# Design review: a minibinder for a Natronoarchaeum PRC-barrel protein

Target, a PRC-barrel domain-containing protein from Natronoarchaeum (possibly a single domain of it): MSSLSDAVGSIVVDAAGDRVGVVTDSDGDRLFVRPEPGALDAVASKFGWMEARRDAYPLAPEHVATAGGGTVRLRE

Starting binder, 78 residues: SLEREMKELRKLYYKEKREAEKLGIDMERLPAGHSEKEEIILMEKNIKKVLKKPSDPKLQEIFKEFRKIAKKAMKELA

Computed backbone of the complex, before any changes:
């Protein structure tokens, strides 16, 4: 529970370690991620981030492999 | 550590953005693809643009904390 709120400010990396965004907020159940512009196509269909022009997209915790040290790593 | 400082700077930056939005002030999108040093400079630049307008003391308070941590992070990056 508190680990999700602790993730705010973390960079988000994909399974390969490439930076795909930044956690900008949490509502206790989900993270909200601002994607890197160059990474949006790579992650959009996987996480349902299909709406253009959003500053942040919801990320459900089941997609998180690890979190800590200022980094949130996504599952494949 | 720099990792912790960058995390806190980003947290404060997006907190500032959310507080500004509550006041009807839109904060420009942060460009991507920059080094951590450049990222700090760009975050501060965007916040200062918001603060040039008459603003709530809350925005000023968040910026004071941001600047404190930014100074520390910039020393580590130098």
């Amino acid at each position: 529970m508190s680990s999700l709120s602790d993730a705010v400010g973390s960079i988000v990396v994909d399974a390969a370690g490439d930076r795909v965004g930044v956690v900008t907020d949490s509502d206790g159940d989900r993270l909200f991620v601002r994607p890197e512009p160059g990474a949006l196509d790579a992650v959009a269909s996987k996480f349902g981030w299909m709406e253009a022009r959003r500053d942040a997209y919801p990320l459900a915790p089941e997609h998180v492999a690890t979190a800590g040290g200022g980094t949130v790593r996504l599952r494949e | 550590s720099l990792e912790r400082e960058m995390k806190e700077l980003r947290k404060l930056y997006y907190k500032e953005k959310r507080e500004a939005e509550k006041l009807g002030i839109d904060m420009e999108r942060l460009p991507a693809g920059h080094s951590e040093k450049e990222e700090i400079i760009l975050m501060e630049k965007n916040i200062k643009k918001v603060l040039k307008k008459p603003s709530d003391p809350k925005l000023q308070e968040i910026f004071k904390e941001f600047r404190k941590i930014a100074k520390k992070a910039m020393k580590e990056l130098a």

## The site

The site took in a short helical stretch of the target (Asp6, Ala7), a strand surface (including Gly9, Val22, Thr24, Asp25 and Arg34) and loops bearing Val8, Pro37, Asp55 and Gly70. The starting binder met it with helix 1 and the following loop.

All structures and binding outcomes here were computed, and none was measured in an experiment. Each mutant was compared with the parent sequence, meaning the best design up to that point. Mutated positions always belong to the binder.

## Helix 1 and the adjoining loop

The Lys7→Glu, Leu30→Phe mutant was flagged for lower predicted affinity. Lys7 had hydrogen-bonded to the backbone of target Asp6 and lain against Gly9 and Gly70, while the backbone of Leu30 bonded to target Arg34. The mutant could not be placed reliably on the target. Glutamate cannot donate a hydrogen bond as lysine does, but either change could have been responsible.

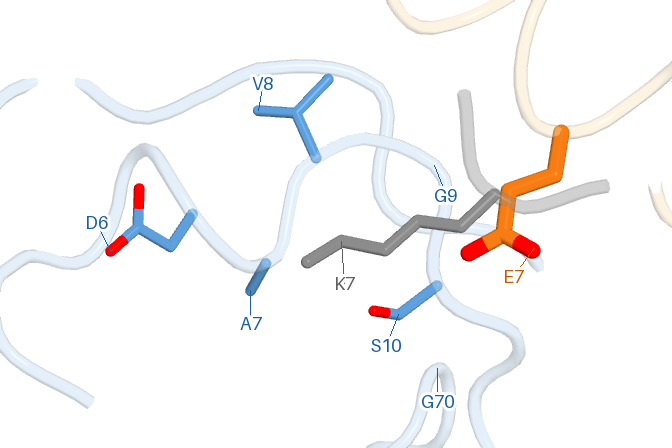
Lys7→Glu near target Asp6, Gly9 and Gly70, with the old side chain gray, the new one orange and target residues blue. Here and below, any dashes link polar atoms that lie close in one sampled model; the text follows the consensus of the predictions, so the two can differ.

With Tyr14→Asp and Gly33→Asp, the binder was predicted to bind less tightly. Tyr14 had rested on target Thr24 and Arg34 and hydrogen-bonded to the latter; Gly33 only grazed target Glu36. No dependable complex emerged. Losing the aromatic ring and adding an acid near a target glutamate were both plausible causes.

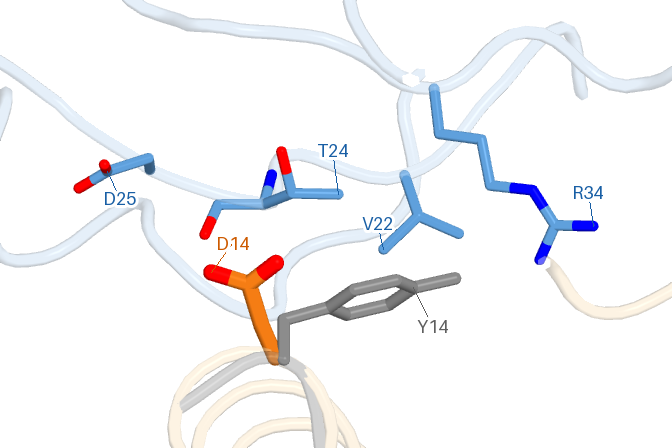
Tyr14→Asp, laid onto the parent's pose, with target Val22, Thr24, Asp25 and Arg34.

The Lys7→Arg, Arg29→Asn variant lost predicted affinity. Arg29 had formed a salt bridge with target Asp55 and leaned on Arg34 despite their shared charge. Neutral asparagine cannot make that bridge, and arginine's broad tip may have fitted the Lys7 site poorly. With the binding mode uncertain, neither idea could be checked.

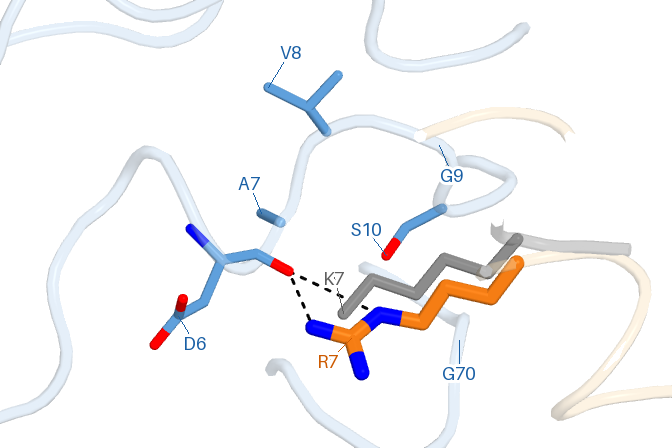
Lys7→Arg beside target Asp6 through Ser10 and Gly70.

Lys7→Ser came out lower in predicted affinity, with no well-defined placement. As a lone change, it showed that position 7 mattered in itself. Serine was probably too short to cover target Gly9 and Gly70 and still reach the Asp6 backbone.

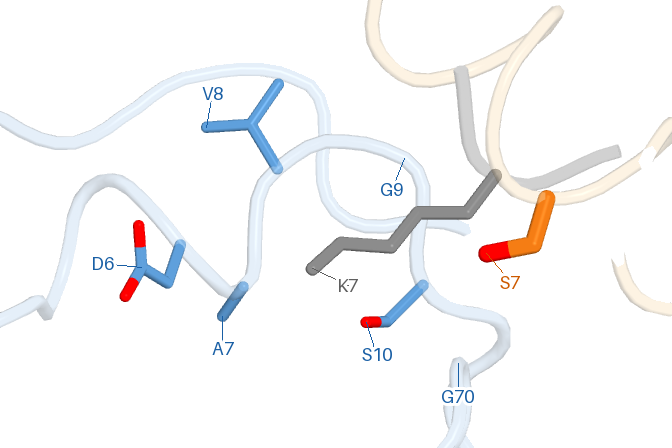
Lys7→Ser with target Asp6, Gly9, Gly70 and their neighbors.

With Lys17→Ala, the binder appeared in the computation to hold the target less tightly. The change removed the amine that had paired with target Asp55, and the complex became uncertain. That salt bridge presumably helped to position the starting binder.

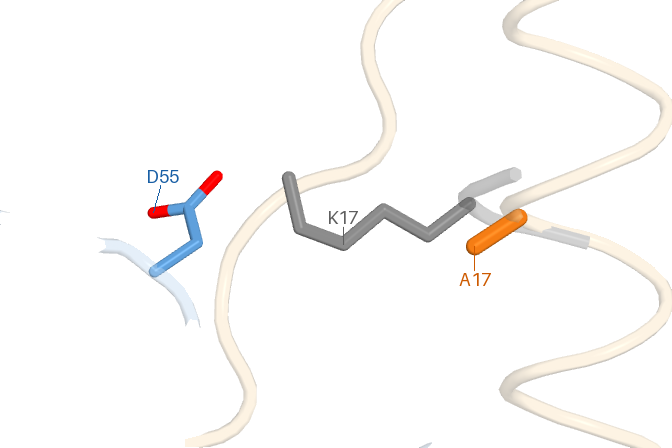
Lys17→Ala and target Asp55.

The Arg10→Thr mutant gave up predicted affinity. Arg10 had lain against target Gly9, close to the like-charged Arg19, so a neutral residue might have relieved repulsion. Yet no convincing complex formed. Threonine's short reach or its weak preference for helices may have outweighed any relief.

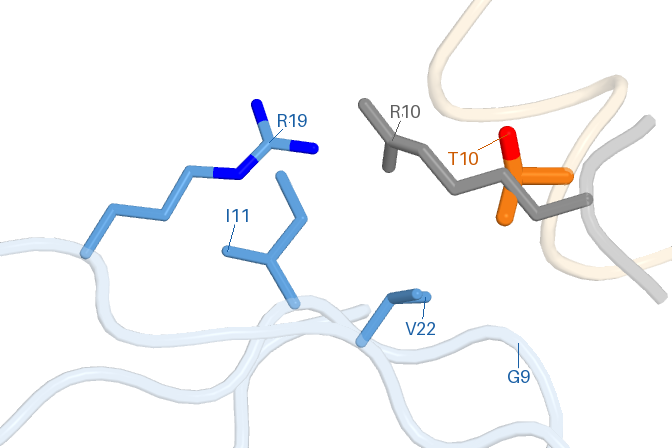
Arg10→Thr among target Gly9, Ile11, Arg19 and Val22.

Arg29→Asn with Leu30→Lys was marked down in predicted affinity and left the docking unresolved. Position 29 again lost the charge needed to pair with target Asp55, and a new positive charge arrived where Leu30 had bonded to target Arg34. Both could have hurt, and their effects were not separated.

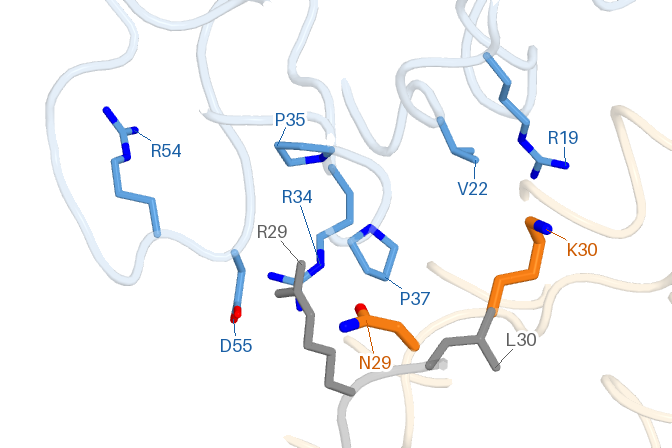
Arg29→Asn and Leu30→Lys with target residues including Arg34, Arg54 and Asp55.

With Arg10→Gln, the binder was expected to bind less tightly, and it had no trustworthy fit. Glutamine is longer than threonine and suits helices well, so poor helix formation was unlikely to explain both results. Arginine's full length or charged tip seemed useful over target Gly9, even with Arg19 nearby.

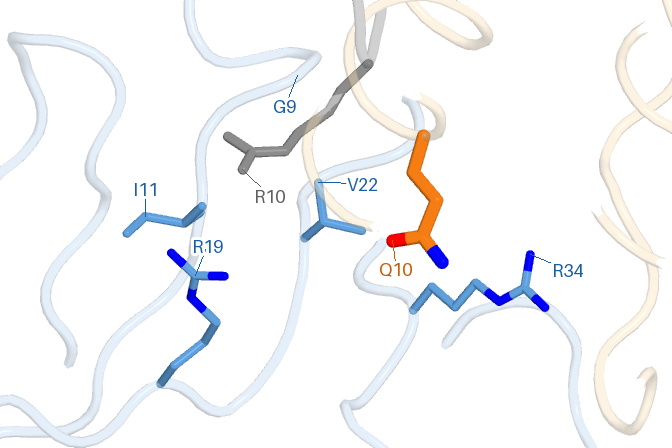
Arg10→Gln with target Gly9, Ile11, Arg19, Val22 and Arg34.

The Glu3→Ala, Lys7→Asp variant dropped in predicted affinity, and its position on the target was uncertain. Glu3 had merely brushed target Gly69 and Thr71, whereas aspartate lacked both the reach and the donor group that Lys7 had offered the Asp6 backbone. Given the serine result, position 7 was the likelier cause.

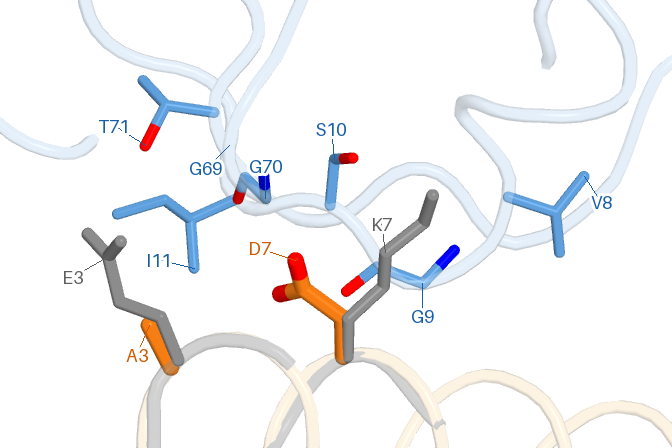
Lys7→Asp and Glu3→Ala, laid onto the parent's pose, near target Gly9, Ile11, Gly69, Gly70 and Thr71.

## Helix 2 and the contacts around target Arg34

Glu36→Asp, in the binder's helix 2, registered a rise in predicted affinity and became the parent sequence. Neither the old nor the new residue made steady contact with the target. Elsewhere, binder Arg10 gained a hydrogen bond to the backbone of target Gly9. The effect was presumably indirect, and the contacts did not show how the shorter acid produced it.

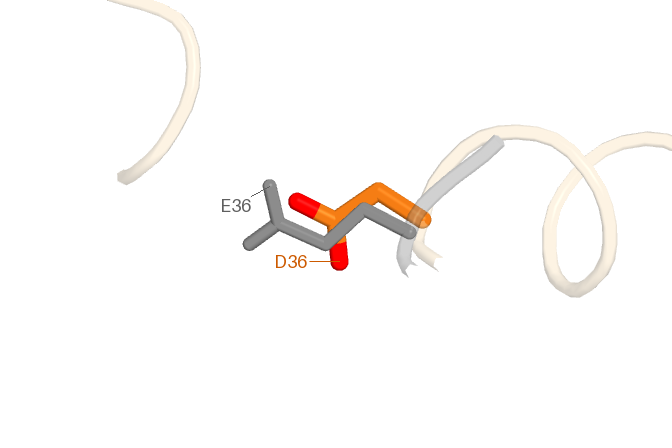
Binder Glu36→Asp, with no target residue close enough to draw.

With Lys11→Val and Glu39→Leu, the binder was predicted to bind far less tightly. Lys11 had rested against target Val8, and Glu39 had sat at the fringe of target Arg19. The mutant yielded no reliable complex. Valine may have been too short or unsettled the helix, while leucine removed a potentially helpful opposite charge near Arg19.

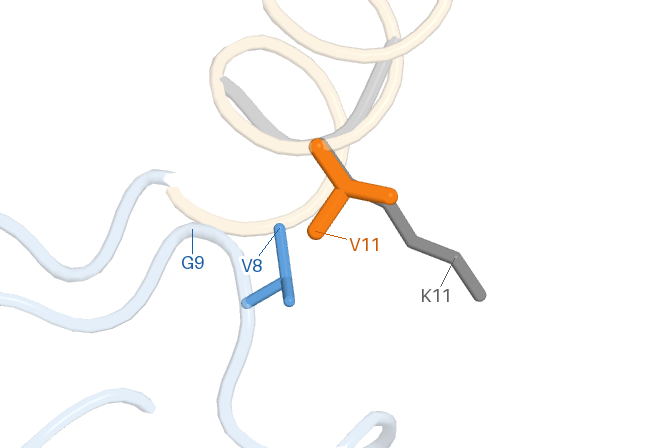
Lys11→Val, laid onto the parent's pose, beside target Val8 and Gly9.

The Lys7→Arg, Gly33→Lys variant lost a great deal of predicted affinity and could not be docked convincingly. In this parent, the backbone of Gly33 hydrogen-bonded to target Glu36, and a side chain may have disturbed that loop geometry. Arginine might also have upset the bond from position 7 to target Asp6, although it was never tested alone.

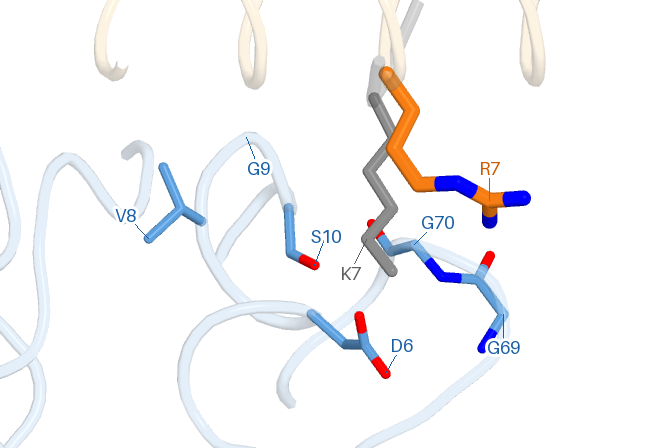
Lys7→Arg near target Asp6, Gly9, Gly69 and Gly70.

Leu30→Ile was flagged for a steep fall in predicted affinity, with no credible binding mode. Leu30 bonded to target Arg34 through its backbone, which isoleucine also has, so the contact alone did not explain the loss. Leucine's shape may have set the loop's conformation, which would also fit the phenylalanine and lysine mutants.

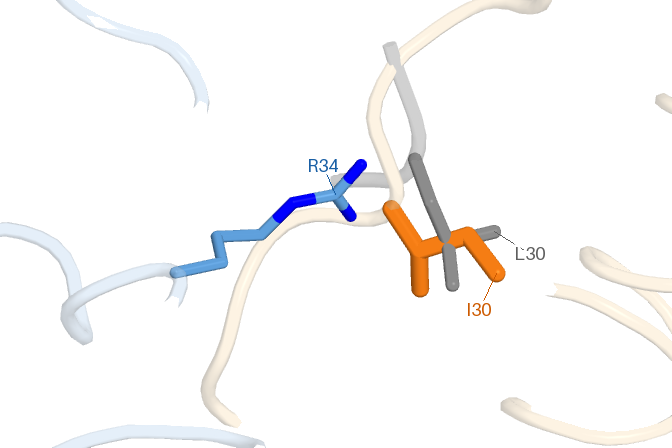
Leu30→Ile next to target Arg34.

With Arg29→Lys and Ala32→Phe, the binder was modelled as binding far more tightly, and both changes entered the parent sequence. Lys29 kept the salt bridge to target Asp55 and no longer pressed against the like-charged Arg34. Ala32 had touched only target Pro37, whereas Phe32 spread across Arg34, Pro35, Glu36 and Pro37. Binder Lys7 also gained contact with target Ala7. An aromatic ring suits proline and the flat face of arginine, but reduced repulsion may have contributed too, and neither change was tried separately.

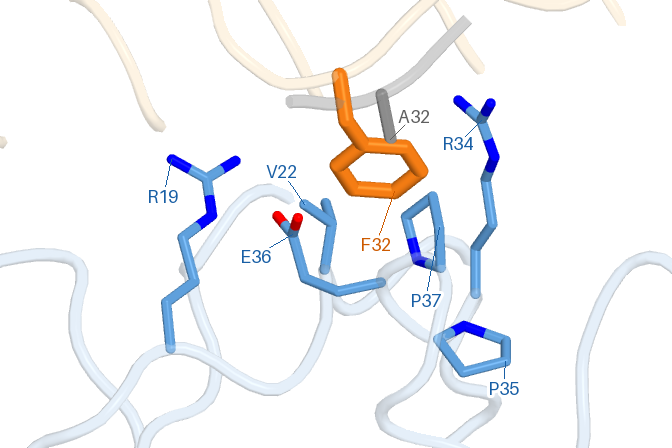
Ala32→Phe with target Arg34, Pro35, Glu36 and Pro37, plus Arg19 and Val22.

## The helix 1 face and positions away from the target

The Glu3→His, Arg4→Leu variant gained predicted affinity and was carried forward as the parent sequence. Glu3 had only skimmed target Gly69 and Gly70. His3 settled against Ile11 and Gly70 and hydrogen-bonded to Thr71 and the backbones of Gly69 and Gly70. Leu4 lay against target Gly69, where Arg4 had made no lasting contact. Glycines leave their backbone exposed, which probably suited histidine's polar ring and allowed leucine to approach closely. The gain belonged to the pair, and came despite Lys7 losing contact with target Ala7 and Phe32 with target Pro35.

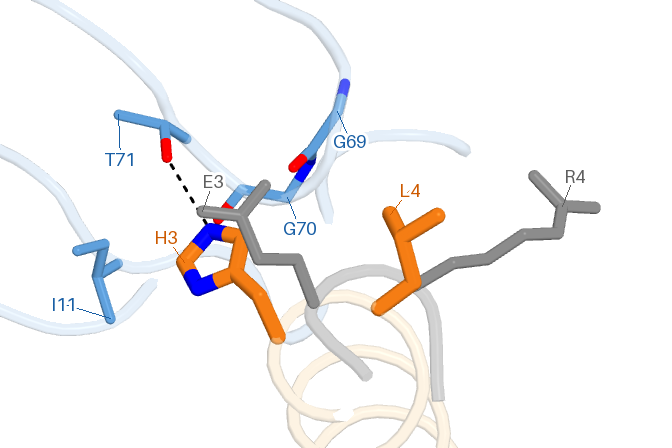
Glu3→His and Arg4→Leu with target Ile11, Gly69, Gly70 and Thr71.

Asn46→Leu with Ile47→Met read as roughly level in predicted affinity, and the parent sequence was retained. Neither helix 2 position engaged the target steadily before or after, so the new hydrophobic side chains apparently added nothing to the interface.

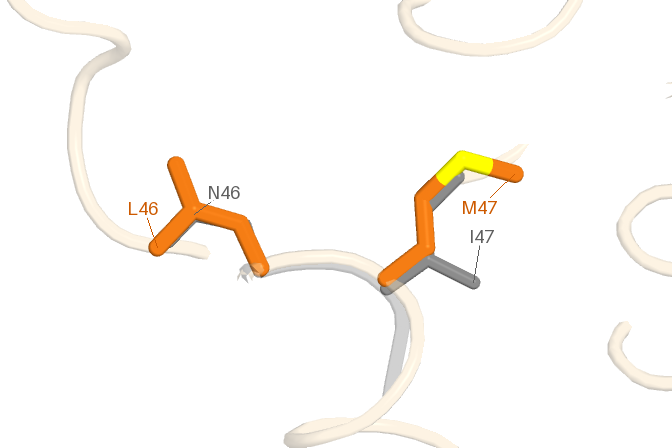
Asn46→Leu and Ile47→Met, with no target residue near enough to show.

With Pro54→Ser, the binder was predicted to bind about as tightly, and the change was not kept. Neither proline nor serine made sustained contact with the target. Any added flexibility in this loop seemed to matter little at the binding face.

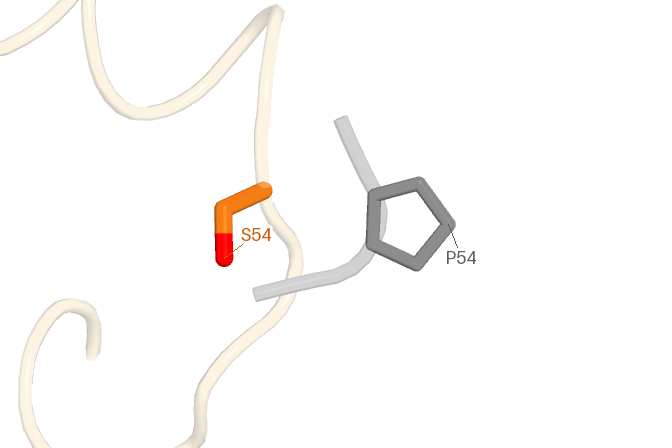
Pro54→Ser, with no target residue within drawing distance.

The Arg10→Phe, Tyr14→Thr variant lost much of its predicted affinity and had no dependable placement. By this stage Arg10 lay against target Gly9 and Val22 and bonded to the Gly9 backbone, while Tyr14 rested on Thr24. Phenylalanine could not supply that side-chain hydrogen bond, and threonine offered much less surface than tyrosine. Either loss might have sufficed.

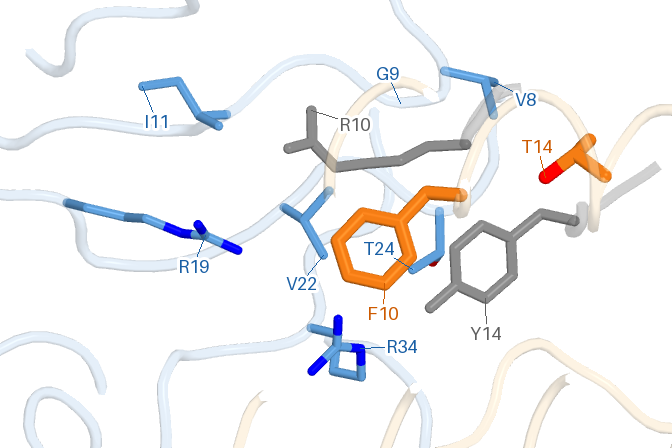
Arg10→Phe and Tyr14→Thr with target residues including Gly9, Val22, Thr24 and Arg34.

Lys11→Arg showed little difference in predicted affinity, and the parent sequence stayed as it was. Arginine rested on target Val8 as lysine had. Both have a long aliphatic stem, which probably mattered more for this contact than the form of the charged tip.

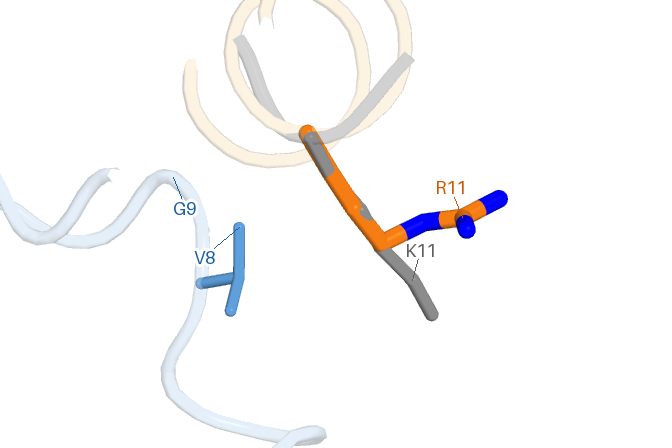
Lys11→Arg beside target Val8 and Gly9.

## The resulting design

The best design combined Glu3→His, Arg4→Leu, Arg29→Lys, Ala32→Phe and Glu36→Asp. Its interface was modelled with confidence, and its predicted binding was far better than the starting binder's.

Its sequence: SLHLEMKELRKLYYKEKREAEKLGIDMEKLPFGHSDKEEIILMEKNIKKVLKKPSDPKLQEIFKEFRKIAKKAMKELA

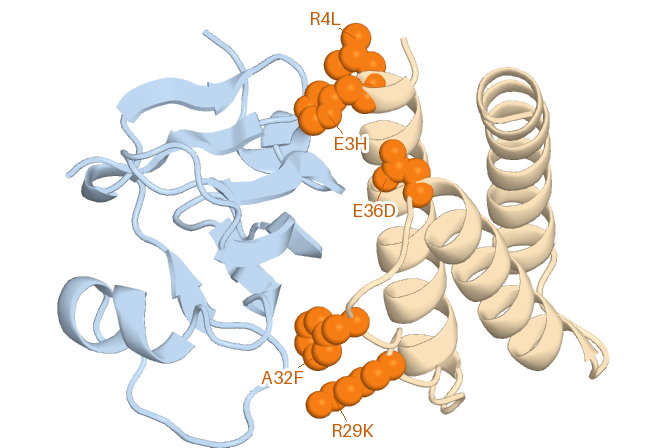
The whole final complex, with the target pale blue, the binder pale orange and side chains that differ from the start as orange spheres.

## What this target wants from a binder

Along helix 1, the predictions favored side chains able to reach the target's exposed backbone. His3 and Leu4 together covered the target's Gly69–Gly70 loop, Lys7 bonded to Asp6, and Arg10 bonded to Gly9 while resting on Val22. A long lysine or arginine at position 11 suited target Val8. Tyr14 covered target Thr24, though it was only replaced alongside other changes. Arg18, never varied, bonded to the target's Thr24 backbone and formed a salt bridge with Asp25. Lys17 mattered in the starting binder, but its bridge was not among the final contacts.

In the loop, the predictions favored a lysine at position 29 for target Asp55, together with an aromatic ring at 32 over Arg34 and Pro37. They also favored keeping leucine at 30 and, less certainly, glycine at 33. Aspartate at binder position 36 helped without steady contact with the target.

The predictions argued against short or acidic residues at position 7, neutral replacements for Arg10, and even a change as mild as isoleucine at 30. The changes tried at positions 46, 47 and 54, away from the interface, offered no clear predicted benefit.